The target was the ribosome hibernation promoting factor from Lentisphaerota.

Target sequence: MEIIVSGRHFTVTNELKSHVEDKLNAILSDKHLKISSVRVVLSVEKNRSQAEIVVNGKNLSFEADHDAYDMYEAIDKTVLKIEHQLSKRVDKLQDHHKKDSKPVLAEEATEEAAD

Starting nanobody, numbered sequentially along the chain: DVQLVESGGGLVQAGGSLRLSCAASGFTLSDFSMYWGRQAPGKGREWVSGIYAEDGTTAYASSVKGRFTISRDNAKNTLYLQMNNLKPEDTALYYCVKAGEPPGGGGLSLEDYYYWGQGTQVTVSS

Predicted structure:
Amino acid sequence: MEIIVSGRHFTVTNELKSHVEDKLNAILSDKHLKISSVRVVLSVEKNRSQAEIVVNGKNLSFEADHDAYDMYEAIDKTVLKIEHQLSKRVDKLQDHHKKDSKPVLAEEATEEAAD
Amino acid sequence: DVQLVESGGGLVQAGGSLRLSCAASGFTLSDFSMYWGRQAPGKGREWVSGIYAEDGTTAYASSVKGRFTISRDNAKNTLYLQMNNLKPEDTALYYCVKAGEPPGGGGLSLEDYYYWGQGTQVTVSS
Repeated sequence: MEIIVSGRHFTVTNELKSHVEDKLNAILSDKHLKISSVRVVLSVEKNRSQAEIVVNGKNLSFEADHDAYDMYEAIDKTVLKIEHQLSKRVDKLQDHHKKDSKPVLAEEATEEAAD
Repeated sequence: DVQLVESGGGLVQAGGSLRLSCAASGFTLSDFSMYWGRQAPGKGREWVSGIYAEDGTTAYASSVKGRFTISRDNAKNTLYLQMNNLKPEDTALYYCVKAGEPPGGGGLSLEDYYYWGQGTQVTVSS
């Protein structure tokens, strides 16, 4: 997985690049996903910060952006949007696998509903 | 005249807990995103945790998630970091950090848009 971080109208510091990489690695290291590239564009205009993230891989593509006056907030909110899309994709894949195991699913669901 | 005064650091054994405090003055703490940062010996600064002005949500570095909790008390204008299950690698100078305005054209580094306190030392012994 290759993460490319670039700044529009400013230079991305090592500290900021490390923050982006930590957040993205935390959500994109799932072995079920074959991520080929992650492109991050950070920009600052008119006292606003924006983070835009595009994730591409085998049979998947996610993108999100978020504006905030704080760059760390913009990054983290954008990462959360990507994570949300990722969770829906993973749940759909796991749901498909679990439906193929119908007898176990029925028993477990009945017991959990009692509590 | 933004001021951030950290306290609550100290020496603690591995597995122990500490609560850091950051008393803020010169601004209303809840109007701004607030962070905890740290700097371990011989390393650069590291973002640890944040609470965001937009909606009050919290975020954590992967190395501390599940062990650290950021919170704030708006009535006291104070930011907190509860640190549980401390490890020797958590040893660092911990800073309270206030988000500022992004540059409008000043030509400064992005670091200059954040206000950092002087820090409180946390030392975790094995």

All the structures and binding outcomes here came from computation, and none was measured.

The first step made two replacements in the binder, Y to R at position 52 and G to Y at position 104. Predicted binding was far worse. In the starting design, which served as the template, Y52 in CDR2 lay against the target's helical E73 and D76 and hydrogen bonded to D76, while G104 in CDR3 made no lasting contact. The variant could not be placed reliably on the target, and this step alone could not show which replacement was responsible.

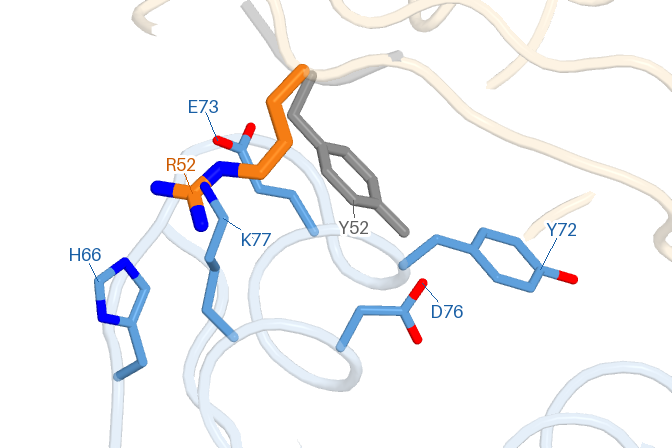
Y to R at position 52, overlaid on the earlier pose near target H66, Y72, E73, D76 and K77, with the old side chain gray, the new one orange and target residues blue. Only one of the repeated predictions is pictured each time, with dashes for its possible hydrogen bonds; the text counts only contacts that most of the models share.

The next step replaced Y with Q at position 52. Modelled binding was severely impaired, with no dependable pose. Glutamine can form hydrogen bonds, but it lacks the broad ring that had rested on the target's helix, so a polar tip alone was apparently not enough.

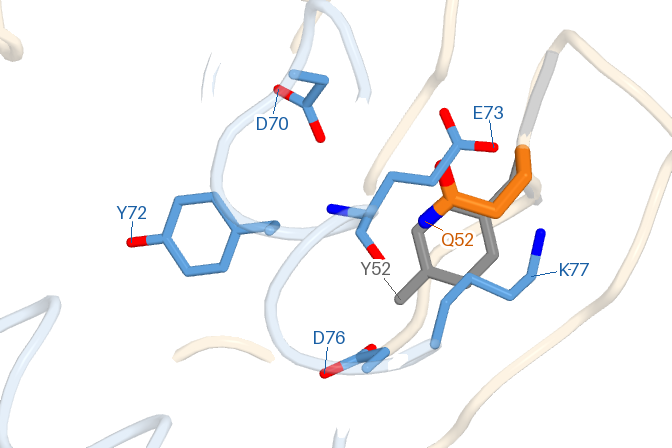
Y to Q at position 52, overlaid on the earlier pose beside target D70, Y72, E73, D76 and K77.

Then came Y to R at position 52 by itself. Against the template, it sharply lowered predicted affinity, again leaving the pose uncertain. A positive side chain might seem a natural partner for the target's E73 and D76, but charge evidently did not substitute for tyrosine's fit. This replacement was enough to account for the first step's loss.

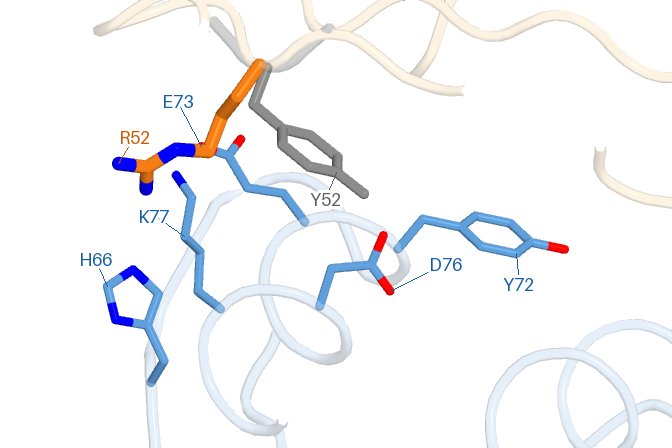
Y to R at position 52, overlaid on the earlier pose among target H66, Y72, E73, D76 and K77.

With T to I at position 58, computed binding surpassed that of the template. Neither side chain at this CDR2 position kept up contact with the target, although the neighboring binder residue T57 now leaned on the target's K77. Isoleucine may have helped settle the loop, but any such effect was indirect. I58 became part of the template.

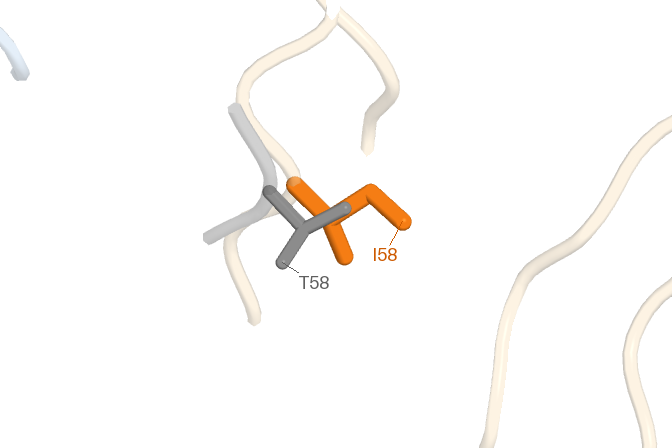
T to I at position 58, with no target residue close enough to draw.

The following step replaced S with T at position 33, in CDR1. In models of the complex, this variant bound less favorably than the template. Serine had sat against the target's D70 and hydrogen bonded to E73, whereas threonine kept only the D70 contact. The binder's E54 also lost its backbone hydrogen bond to E73, and P102 and P103 lost touch with target R48 and V44. The added methyl group may have been too much for a tight site, and serine stayed.

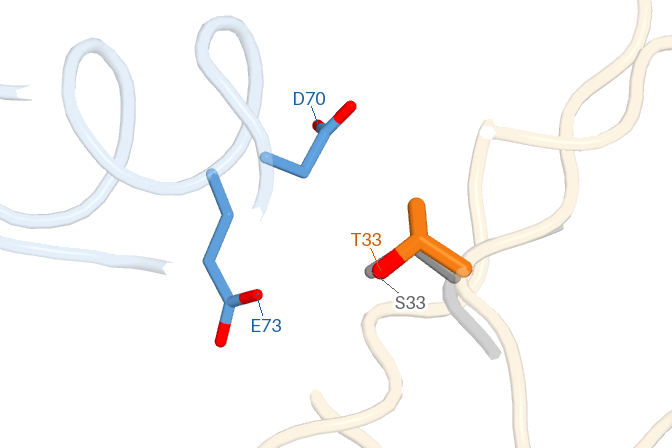
S to T at position 33, beside target D70 and E73.

For Y to K at position 52, the predicted verdict was much weaker binding. In the current template, the tyrosine packed against target Y72 as well as E73 and D76, and still hydrogen bonded to D76. Lysine yielded no trustworthy pose. Three flexible polar side chains had now fared alike here, suggesting that the site depended on tyrosine's shape and hydroxyl.

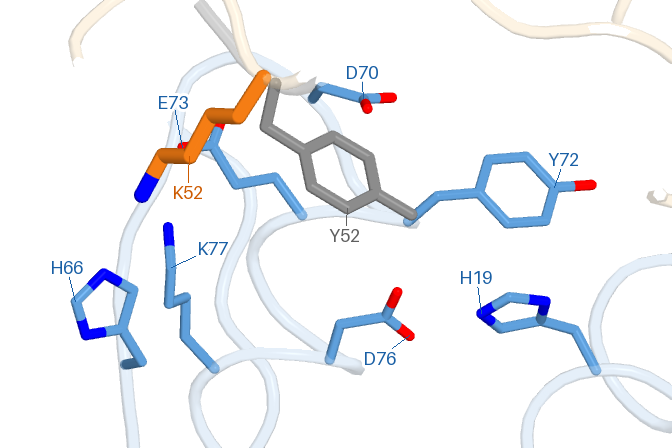
Y to K at position 52, overlaid on the earlier pose with target H19, H66, D70, Y72, E73, D76 and K77.

The next step paired Y to R at position 35 with E to P at position 101. Predicted binding improved. In CDR1, R35 rested on the target's Y72 as the tyrosine had. In CDR3, E101 had made no stable contact and P101 only grazed target N47, while the binder's P103 came away from V44. These contacts did little to explain the gain. Adding a positive charge and removing a negative one may have suited this acidic surface, or proline may have stiffened the loop. Neither replacement could be credited alone, and both entered the template.

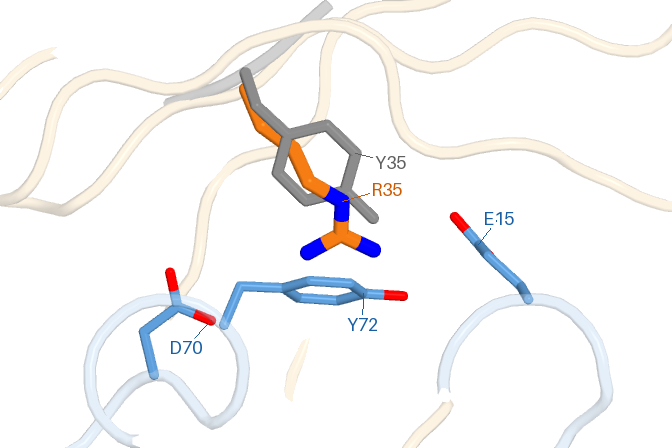
Y to R at position 35, with target E15, D70 and Y72.

Replacing T with L at position 57 raised predicted affinity above the template's. Threonine in this CDR2 position had touched only the target's K77, and leucine kept that contact while reaching L80, one helical turn further along. A longer nonpolar side chain can cover both a leucine and the hydrocarbon stem of a lysine, which probably explained the benefit. L57 was carried forward.

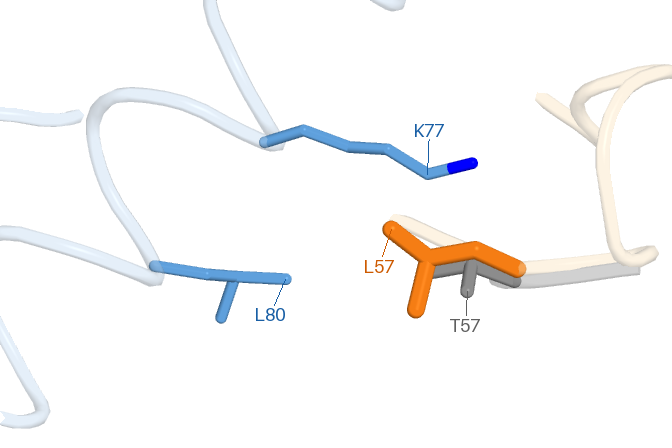
T to L at position 57, next to target K77 and L80.

With F to Y at position 32 and G to Q at position 106, modelled binding resembled that of the template. Neither ring at CDR1 position 32 engaged the target consistently, and Q106 in CDR3 merely brushed target N47, where glycine had made no regular contact. The binder's Y114 gained a hydrogen bond to the backbone of target M71, without an evident payoff. The template was unchanged.

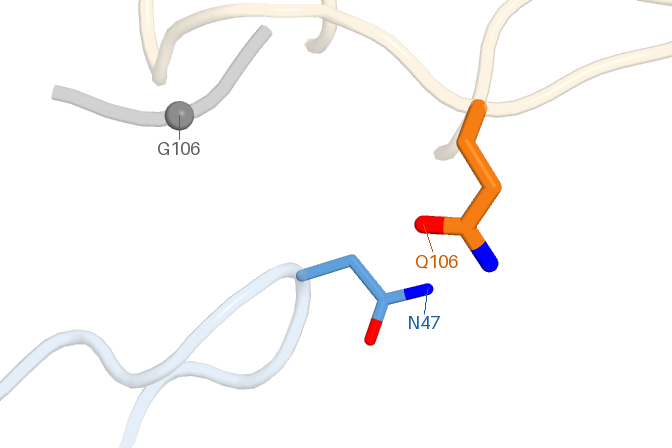
G to Q at position 106 near target N47, with the old binder overlaid on the new pose.

F to Y at position 32 was then tried alone, and in the models it bound about as favorably as the template. The added hydroxyl found no partner on the target. The bond from Y114 to M71 reappeared, so it did not require Q106, and an extra hydrogen bond again brought no clear gain. F32 was retained.

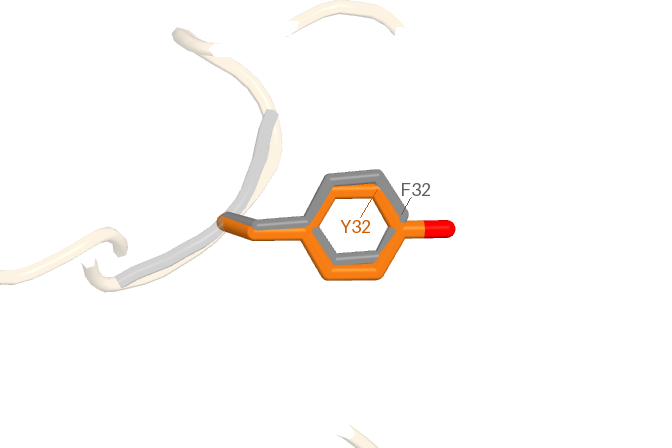
F to Y at position 32, with no target residue near enough to show.

Another step combined S to I at position 33 with R to Y at position 35. Computed binding was far worse, and no reliable pose emerged. Isoleucine could not supply serine's hydrogen bond to target E73, and it brought nonpolar bulk to the site beside D70. Tyrosine had occupied position 35 in earlier templates, lying on Y72, which made I33 the likelier cause, though the two were not separated.

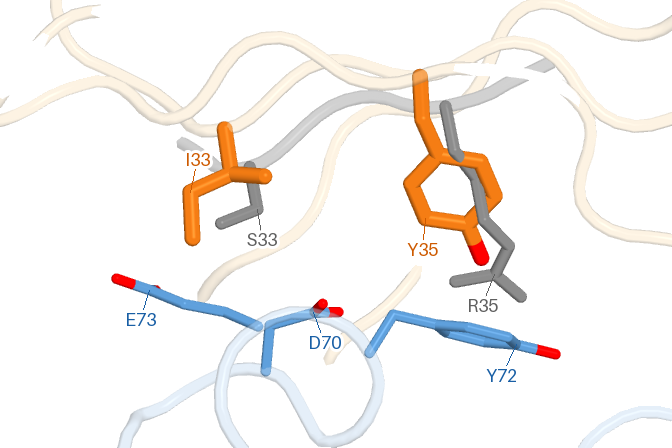
S to I at position 33 and R to Y at position 35, with target D70, Y72 and E73.

Under R to L at position 35, predicted binding was heavily impaired, and the binder's placement became uncertain. Arginine and tyrosine had both packed against the target's Y72, and both offer a long reach, a flat face and a polar end. Leucine is shorter and entirely nonpolar, perhaps a poor match for a site that also lay near the acidic D70.

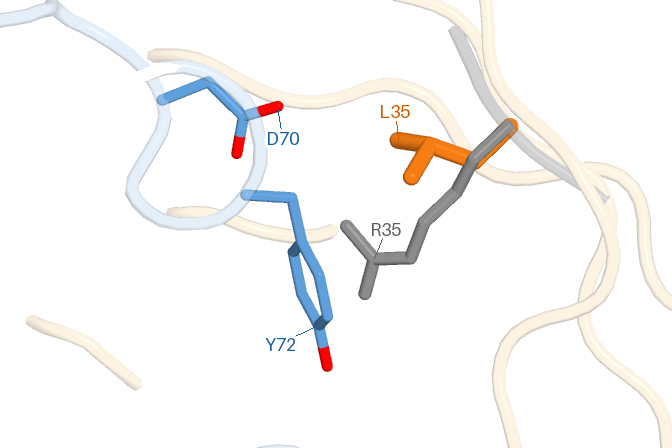
R to L at position 35, overlaid on the earlier pose beside target D70 and Y72.

Together, E to D at position 54 and P to R at position 101 lowered predicted affinity relative to the template. In CDR2, D54 kept glutamate's packing and backbone hydrogen bond with target E73, along with the unfavorable closeness of their negative charges. However, it lost the hydrogen bond to H66 and the salt bridge to K77. R101 lay against target Y69, as P101 did in this template. Aspartate's shorter reach was a plausible cause, though losing proline could also have mattered.

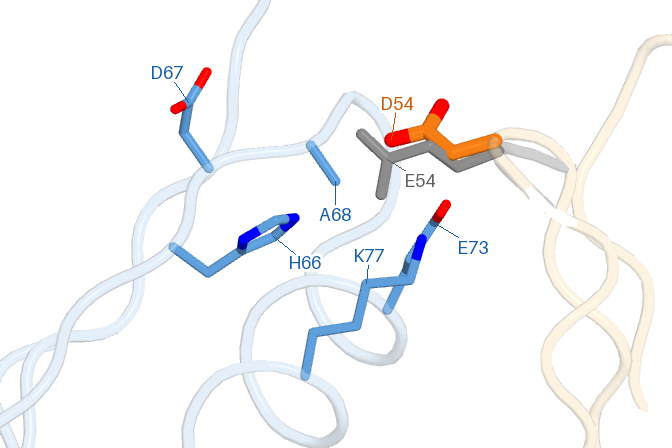
E to D at position 54, among target H66, D67, A68, E73 and K77.

With S to H at position 33, modelled binding trailed the template's by a wide margin. Histidine still touched the target's D70, but the hydrogen bond to E73 vanished and the binder shifted. Its Y52 left target Y72, L57 left L80 and P102 left Y69, while Y114 settled onto Y72. As with threonine, a larger side chain here seemed to disturb contacts well beyond its own.

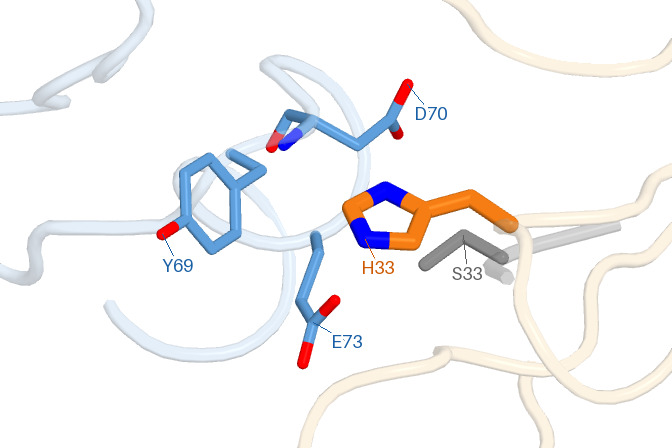
S to H at position 33, near target Y69, D70 and E73.

A further step replaced G with E at position 100 and P with S at position 101. In the modelled complex, this variant bound less favorably than the template. E100 only skimmed the target's Y69, as glycine had, and S101 rested on Y69 like proline, so the contacts did not explain the loss. Added negative charge or altered CDR3 flexibility might have been responsible.

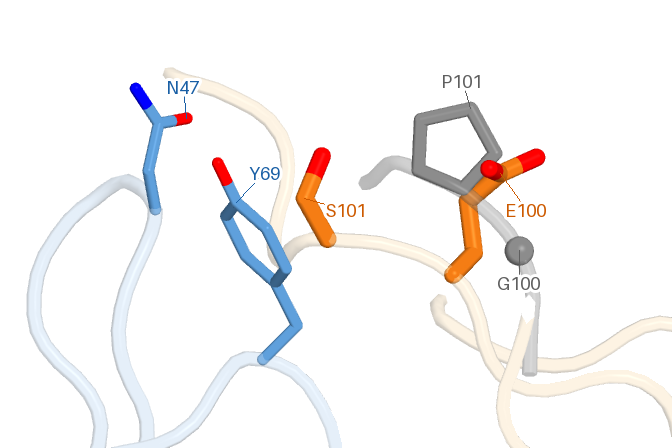
G to E at position 100 and P to S at position 101, with target N47 and Y69.

The best design overall carried Y to R at position 35, T to L at position 57, T to I at position 58 and E to P at position 101. It was predicted to bind far better than the starting nanobody, with a confidently modelled interface.

Final sequence: DVQLVESGGGLVQAGGSLRLSCAASGFTLSDFSMRWGRQAPGKGREWVSGIYAEDGLIAYASSVKGRFTISRDNAKNTLYLQMNNLKPEDTALYYCVKAGPPPGGGGLSLEDYYYWGQGTQVTVSS

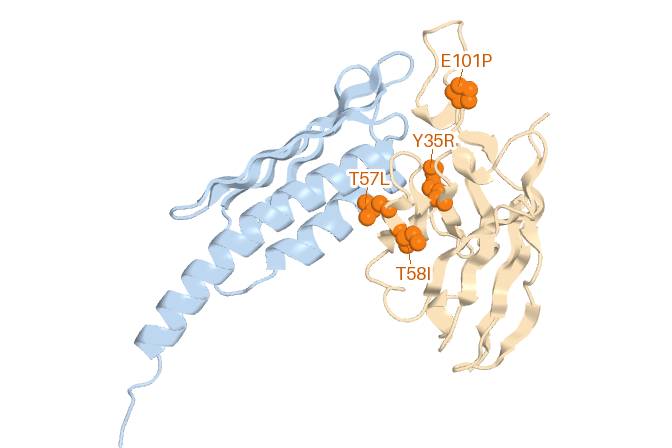
The whole final complex, with the target pale blue, the binder pale orange and side chains that differ from the start as orange spheres.

The predictions favored a binder fitted closely to the target's stretch from Y69 to L80. They preferred tyrosine at binder position 52 against Y72, E73 and D76, a small serine at 33 bonding to E73, and a long, flat, polar-ended side chain at 35 on Y72. Leucine at 57 covered K77 and L80, and isoleucine at 58 seemed to help indirectly. Glutamate at 54, reaching H66 and K77, and proline at 101, on Y69, were also favored, though tested only in paired replacements. The framework added contacts that no step probed: binder R45 with target E15, W47 with H19, K23 and Y72, Y60 with K23, and S62 with D22.

The models argued against bulk at position 33, leucine at 35, and trading the ring at 52 for a flexible side chain, even one whose charge complemented the target.